The target is an ADP ribosyltransferase domain-containing protein from Okeania.

Target sequence: MNFMNNVVLCENNKLVAQVAKLSGMSSIEAAKSLSALERFTTSDFRKIRRADKEGKNEGNVKILNNFMHKMPAYDGDIYRGMSFSEKSIKSFIKQLKPHGDYTLDSVTSFTCDPKIAETYSGHCYQVVIRVKHNHSGVSISDFSAMYSESEVLVPKGTKYEVTNVPKEVKLGKVNYVDLEEISIEGNNFEHN

Starting binder: MKRKYTQREVLEILKKYMPKDPDKPFSDEEIKKVFAELAKLGITPEHAQAQLEKFEEQSKFRLD

Structure prediction before any mutation:
């Protein structure tokens, strides 16, 4: 194995130190976290999300989950833009009951910039999800090698209350769904 | 690491060429057009592929 020295992110020594300082993890763990973030943001996005959804807590999935649980949460509101066909938006909205619960089944990308989310909502039936009181999402904009400006990663298992669902979905306009993160007892983060 | 473009510029290109059915992935013809436009911004094919994949995943925010 010829890739051990300086871990793949040696040109990012400032970032390694920053992650280590913010999270309390070792420099080696911080470097592995940055490597996992690079893989997630460049080539392994779907692979990692699929493995996370399947409960395979190993490799880069495990490293990313540890990173997200050890880093400070982003202080602010976060957003996610989505596009739907008529069929799929009806299915999506049907699953969202006012005051009901919603739980993320895999690591999920949000943004702290509502204009970015609006652009991600594309066309057809456009949805922007707005999350108030973020407790679990971690900003990666300072650490990503990709052009993922404003990106906030939220770990699998994060729970939300549905606080607003549109009464009538509209074509060609942004439909807003509002979620509020349900606070999780912090003792679950002790597995660090 | 100076960026020659904004994330919004990348997303507007993706939005311009996205499939009419947002539940479907970009076709080969749509990918070719997106990559050509992103190349004008200096974005490598690897980074363009990653941006395209993240954009496609937007419709997969599911409750299941």
């Amino acid at each position: 194995m010829n890739f051990m020295n300086n871990v793949v992110l040696c040109e990012n020594n400032k970032l390694v130190a920053q992650v280590a300082k913010l999270s309390g993890m070792s420099s080696i763990e911080a470097a592995k976290s940055l490597s996992a973030l690079e893989r997630f943001t460049t080539s392994d996005f779907r692979k990692i999300r699929r493995a996370d959804k399947e409960g395979k807590n190993e490799g880069n999935v495990k490293i990313l989950n540890n990173f997200m649980h050890k880093m400070p949460a982003y202080d602010g509101d976060i957003y996610r833009g989505m596009s739907f066909s008529e069929k799929s938006i009806k299915s999506f909205i049907k699953q969202l009951k006012p005051h009901g619960d919603y739980t993320l089944d895999s690591v999920t990308s949000f943004t702290c910039d509502p204009k970015i989310a609006e652009t991600y909502s594309g066309h057809c039936y456009q949805v922007v999800i707005r999350v108030k009181h973020n407790h679990s999402g971690v900003s990666i904009s300072d650490f990503s090698a990709m052009y993922s400006e404003s990106e906030v990663l939220v770990p699998k298992g994060t729970k939300y209350e549905v606080t607003n669902v549109p009464k009538e979905v509209k074509l060609g306009k942004v439909n807003y769904v509002d979620l509020e993160e349900i606070s999780i007892e912090g003792n679950n983060f002790e597995h660090n | 690491m100076k960026r020659k473009y904004t994330q919004r510029e990348v997303l507007e290109i993706l939005k311009k060429y996205m499939p009419k059915d947002p539940d479907k992935p970009f076709s080969d013809e749509e990918i070719k057009k997106v990559f050509a436009e992103l190349a004008k911004l200096g974005i490598t094919p690897e980074h363009a592929q990653a941006q395209l994949e993240k954009f496609e995943e937007q419709s997969k925010f599911r409750l299941d």

Every structure and effect below is a computed prediction, with no experimental confirmation.

## Mutant 1

We change the binder's Phe55, which rests against target Tyr120, to Leu. Carrying this mutation, the binder is probably much weaker than the incumbent, here the starting design. No reliable bound structure emerges. Leucine is also hydrophobic, so the site may need the broad, flat face of a ring.

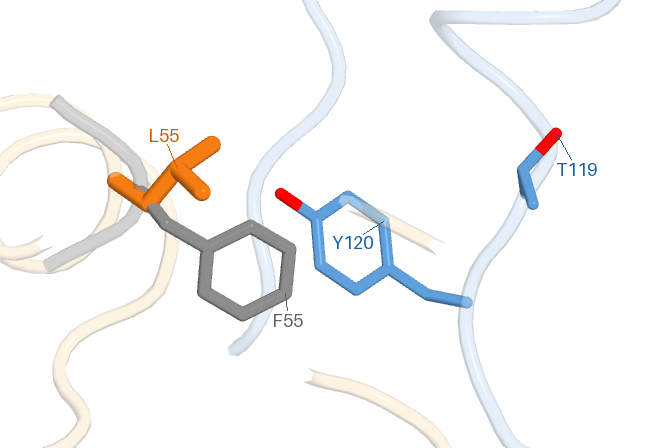
Phe55 to Leu near target Thr119 and Tyr120, with the old side chain gray, the new one orange and target residues blue. Dashes in these pictures mark polar contacts in a single prediction; the text counts only contacts that most of the models share.

## Mutant 2

The mutations are Leu11 to Gln, Glu53 to His and Leu63 to Phe. Leu11 touches target Ile116, Thr119 and Tyr120, while Glu53 touches target Arg46 and Leu63 target Gln95. For this mutant, predicted affinity falls sharply. His53 keeps its partner and Phe63 finds a hydrophobic patch, but Gln11 retains only Thr119. Lost nonpolar packing at 11 is one possible cause.

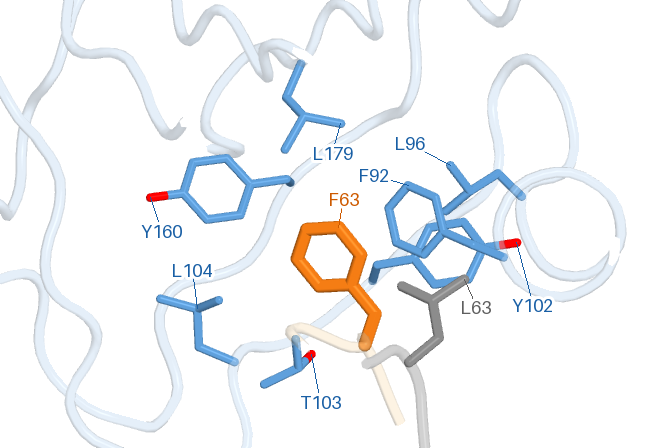
Leu63 to Phe near target Leu96, Tyr102 and Leu179.

## Mutant 3

Lys15, hydrogen-bonded to the backbone of target Gly122, becomes Arg. On this prediction, binding would be about the same. Arginine preserves the bond and also reaches target Thr119, so either long, basic side chain seems to serve. The incumbent stays.

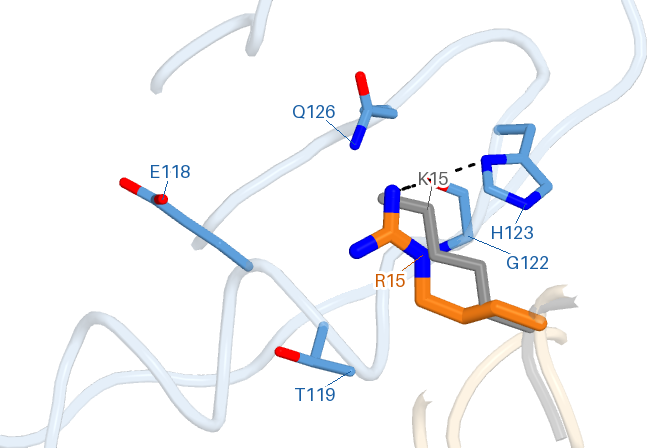
Lys15 to Arg near target Thr119 and Gly122.

## Mutant 4

We change Pro22 to Asp, Phe55 to Asn and Arg62 to Lys. Pro22 nestles against target Ser83, Phe84, Ser85 and Cys124, Phe55 meets target Tyr120, and Arg62 only grazes the target. Relative to the incumbent, the trio seems to strongly disfavor complex formation. The binder cannot be placed with confidence, perhaps because two nonpolar contacts turn polar at once.

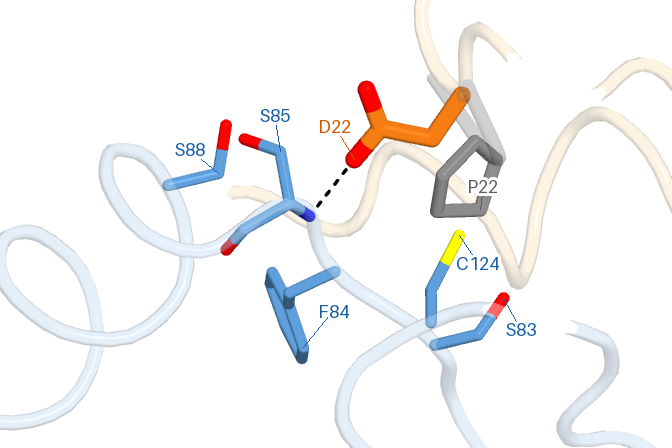
Pro22 to Asp near target Ser83, Phe84, Ser85 and Cys124.

## Mutant 5

Now take Pro22 to Gln, Asp23 to Tyr and Glu56 to Pro. Next to Pro22's contact patch, Asp23 hydrogen-bonds to target Ser85 and Ser88; Glu56 forms a salt bridge with target Arg46. The combination is predicted to hurt binding badly. No dependable complex results. The loop changes could be responsible, as could a proline disrupting the binder's third helix.

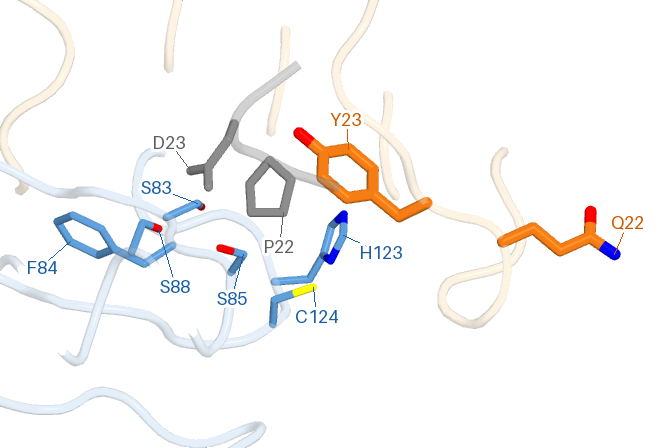
Pro22 to Gln and Asp23 to Tyr, overlaid on the earlier pose, near target Ser85, Ser88 and Cys124.

## Mutant 6

Leu11 becomes Phe and Phe61 becomes His. Leu11 covers target Ile116, Thr119 and Tyr120, and Phe61 sits in a largely hydrophobic pocket including target Met82, Phe92 and Phe110. Scoring the pair suggests poorer binding. Phe11 keeps only Ile116, and His61 leaves the pocket for target Ser88. Either loss of packing could matter.

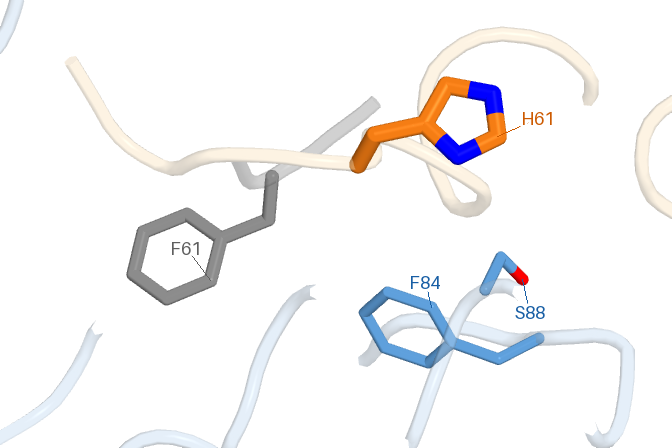
Phe61 to His near target Phe84 and Ser88, with the old binder overlaid on the new pose.

## Mutant 7

We change Lys54 to Val, Glu56 to Arg and Leu63 to Ala. The original residues meet target Glu151, Arg46 and Gln95 respectively, the first two through salt bridges. Carrying all three, the binder probably binds much like the incumbent, which stays. Both bridges vanish, while Val54 keeps a contact with target Phe45 and Ala63 moves to target Arg49 and Lys53. The bridges appear dispensable, unless new contacts compensate.

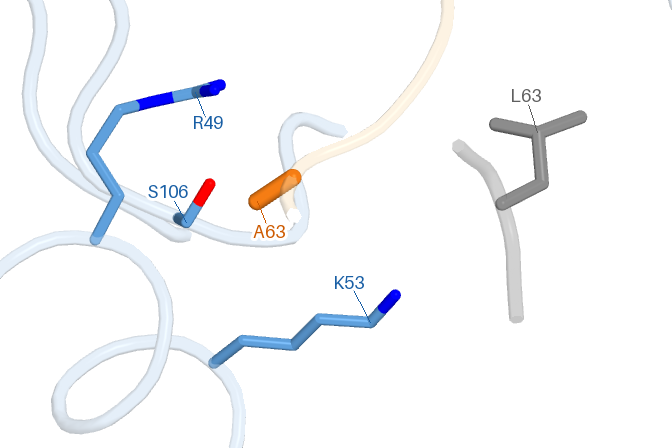
Leu63 to Ala near target Arg49 and Lys53, with the old binder overlaid on the new pose.

## Mutant 8

Pro22, lying against target Ser83, Phe84, Ser85 and Cys124, becomes Ser. For this mutant, computed affinity drops steeply. Serine hydrogen-bonds to the backbone of Phe84 and Ser85 and still touches Cys124. Those bonds apparently cannot replace a ring that both fits the surface and stiffens the loop.

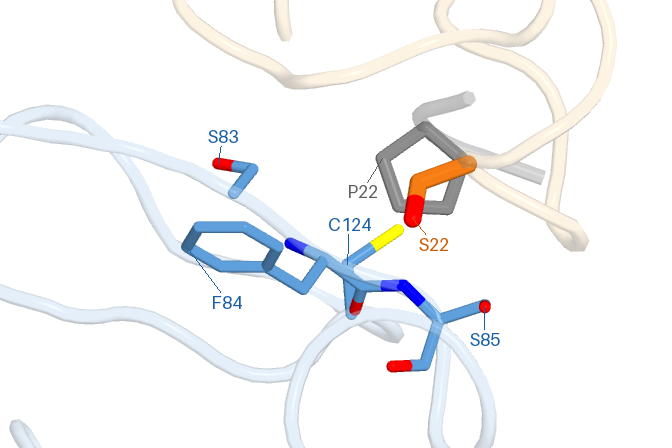
Pro22 to Ser near target Phe84, Ser85 and Cys124.

## Mutant 9

We change Ala50 to Ile and Glu57 to Ala. Ala50 touches target Thr42; Glu57 lies on target Phe45 and forms salt bridges with target Arg46 and Arg49. On this prediction, the pair would strengthen binding, and it becomes the incumbent. Ile50 extends to target Tyr147, while Ala57 fits against Phe45 and Arg46. Nonpolar packing may outweigh the lost charge pairs, though neither mutation is tested alone.

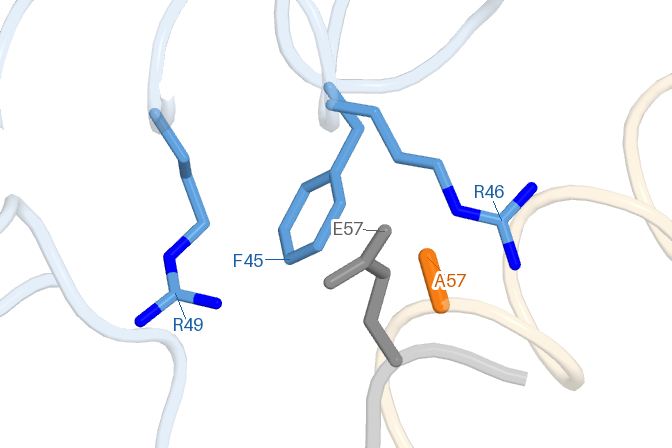
Glu57 to Ala near target Phe45, Arg46 and Arg49.

## Mutant 10

Phe61, now contacting target Met82, Phe84 and Phe92, becomes Pro. Relative to the incumbent, this seems to strongly disfavor complex formation. Proline keeps only Phe84, and the binder's Ile50 and Lys54 lose target Tyr147. In this sequence context, the disturbance appears to spread beyond the mutated site.

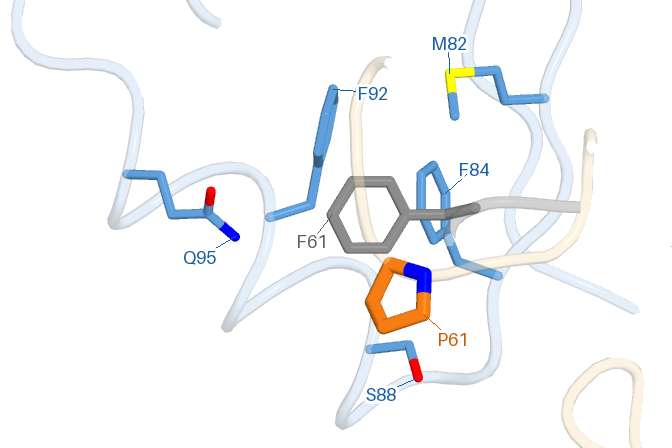
Phe61 to Pro near target Met82, Phe84 and Phe92.

## Mutant 11

Consider Arg8 to Leu. The arginine lies against target Lys115, placing two positive charges close together. The mutation is predicted to help binding, and it joins the incumbent. Leu8 contacts both Lys115 and target Ile116, probably exchanging repulsion for hydrophobic packing.

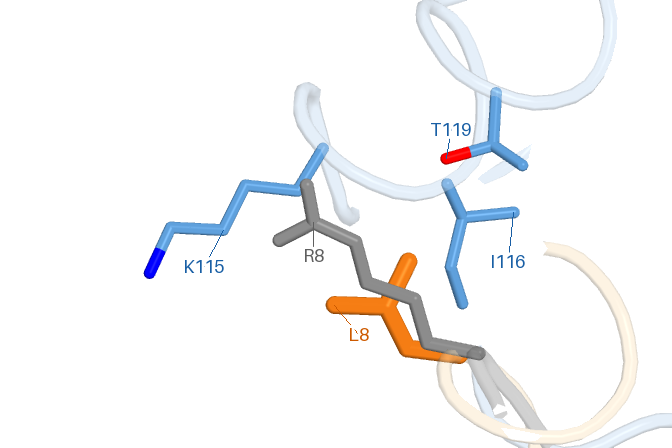
Arg8 to Leu near target Lys115 and Ile116.

## Mutant 12

Met18, which lies across target Gly122 and His123, becomes Ile. Scoring this mutation suggests poorer binding. Ile18 touches only His123. Its branch close to the backbone may suit this loop less well than an unbranched side chain.

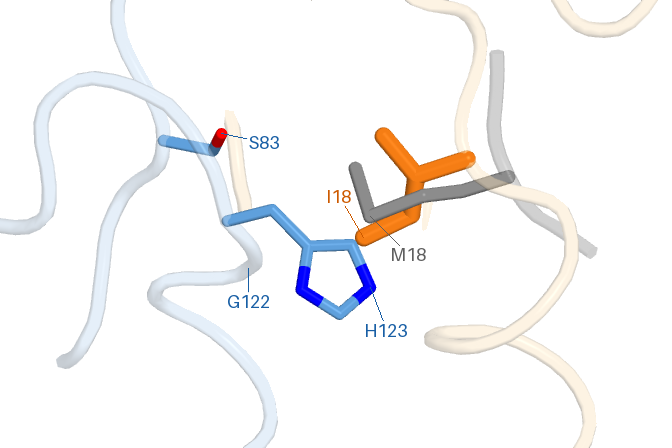
Met18 to Ile near target Gly122 and His123.

## Mutant 13

We return to Phe61 to Pro, now with Leu8 present and Phe61 touching target Phe84, Phe92 and Gln95. Carrying proline, the binder is probably about as strong as the incumbent, which stays. Pro61 reaches target Met82 as well as Phe84, which may explain the contrast with mutant 10. A mutation's effect can depend on its background.

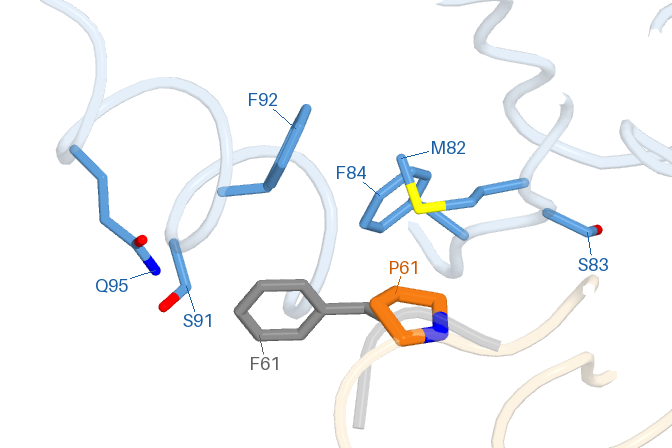
Phe61 to Pro near target Met82, Phe84, Phe92 and Gln95.

## Mutant 14

Here Phe61 to Pro comes with Glu9 to Gln and Lys60 to Leu. Phe61 has the same partners as before, Glu9 has no lasting target contact, and Lys60 brushes target Arg80, Met82 and Ser83. For this mutant, predicted affinity rises, and all three mutations carry forward.

Pro61 again meets Met82 and Phe84. Elsewhere, the binder's Glu56 and Asp64 gain salt bridges to target Arg46 and Arg49, and its Ser59 bonds to the backbone of target Tyr120. Since proline alone is neutral here, Gln9 or Leu60 probably contributes, although neither makes much contact. Removing a positive charge near Arg80 may help.

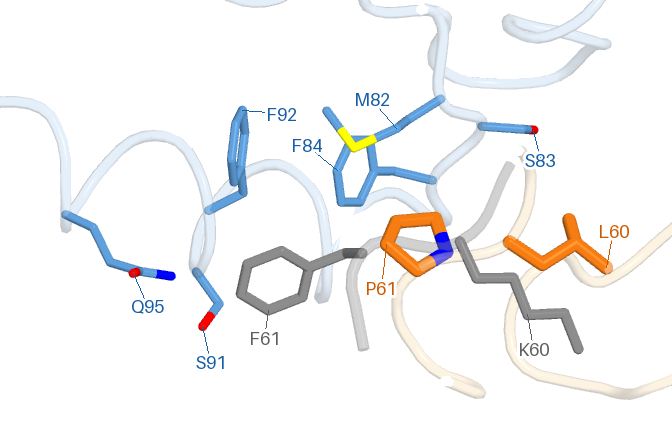
Phe61 to Pro and Lys60 to Leu near target Met82, Ser83 and Phe84.

## Mutant 15

We change Leu11 to Phe, Phe55 to Asn and Leu63 to Lys. Leu11 and Phe55 both lean on target Tyr120, while Leu63 skims target Arg46. On this prediction, binding would be far weaker. The model finds no convincing complex, as with every replacement of Phe55, so losing that ring is the leading suspect.

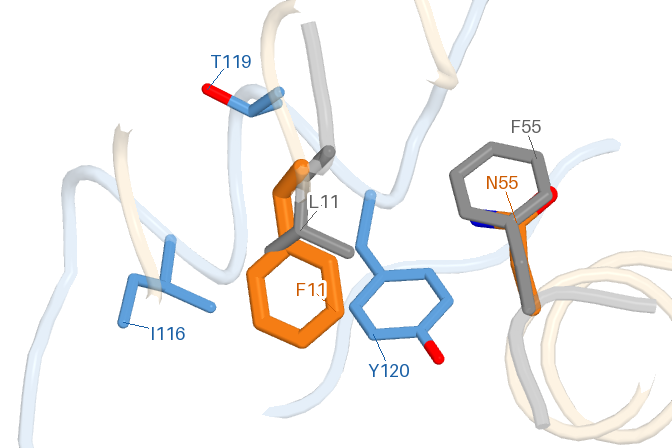
Leu11 to Phe and Phe55 to Asn near target Ile116, Thr119 and Tyr120.

## Mutant 16

Met18 becomes Ser and Ala57 becomes Met. Met18 contacts target Gly122 and His123, and Ala57 target Phe45 and Arg46. Relative to the incumbent, the pair seems to leave complex formation about unchanged, and it is not kept. Ser18 scarcely reaches His123, while Met57 retains both partners. Either Met18's packing is dispensable or the larger residue at 57 offsets its loss.

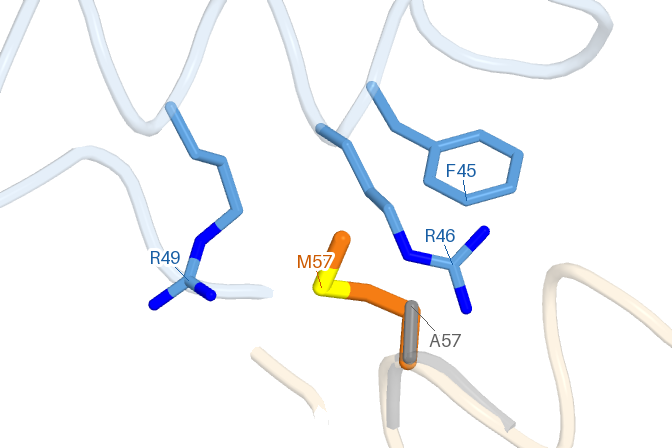
Ala57 to Met near target Phe45 and Arg46.

## Mutant 17

Take Met18 to Gln, Ser59 to Thr and Pro61 to Ser. Met18 touches target Gly122 and His123, Ser59 hydrogen-bonds to the backbones of target Ser83 and Tyr120, and Pro61 touches target Met82 and Phe84. The set is predicted to hurt binding severely. Gln18 bonds to Ser83, but Thr59 loses both hydrogen bonds and Ser61 leaves the hydrophobic patch. The binder's Gln58 also loses its bonds to target Arg80 and Tyr120, suggesting that this whole segment slips.

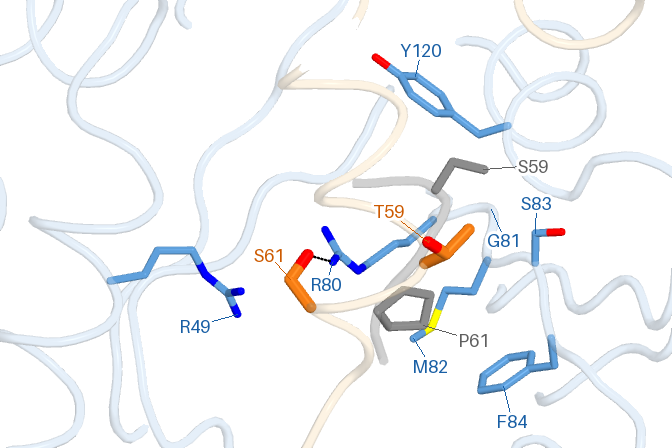
Ser59 to Thr and Pro61 to Ser near target Met82, Ser83, Phe84 and Tyr120.

## What the target wants

The best design is mutant 14, predicted to bind far better than the start. It carries Arg8 to Leu, Glu9 to Gln, Ala50 to Ile, Glu57 to Ala, Lys60 to Leu and Phe61 to Pro.

Final binder: MKRKYTQLQVLEILKKYMPKDPDKPFSDEEIKKVFAELAKLGITPEHAQIQLEKFEAQSLPRLD

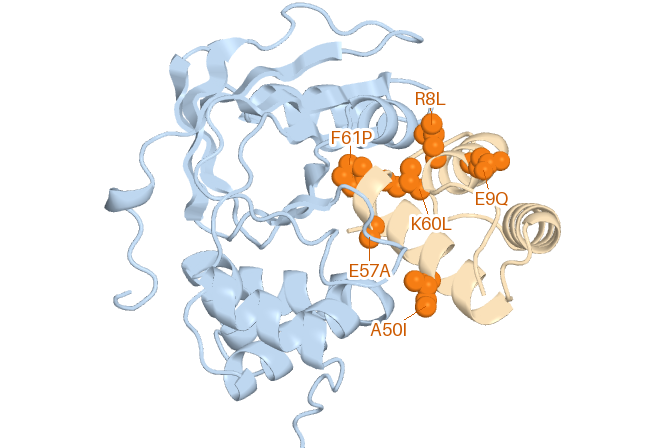
The final complex, with the target pale blue, the binder pale orange and side chains that differ from the start as orange spheres.

The predictions favor Phe at binder position 55 against target Tyr120, and Pro at 22 against target Ser83 to Ser85 and Cys124. Replacing either, even alone, carries a large predicted cost. They also favor Leu over a positive charge at 8, beside target Lys115 and Ile116.

Evidence from combined mutations is less certain. It supports Leu at 11 against target Ile116, Thr119 and Tyr120, Ile at 50 against target Thr42 and Tyr147, and a nonpolar residue at 57 against target Phe45. It also points to keeping Ser59 for its bonds to the target backbone, and a nonpolar residue at 61 near target Phe84, where proline works only in some backgrounds.

Position 15 accepts Lys or Arg, and several salt bridges from the binder's third helix appear expendable. The predictions argue against Ile at 18 and, above all, against giving up close nonpolar packing at 22 and 55.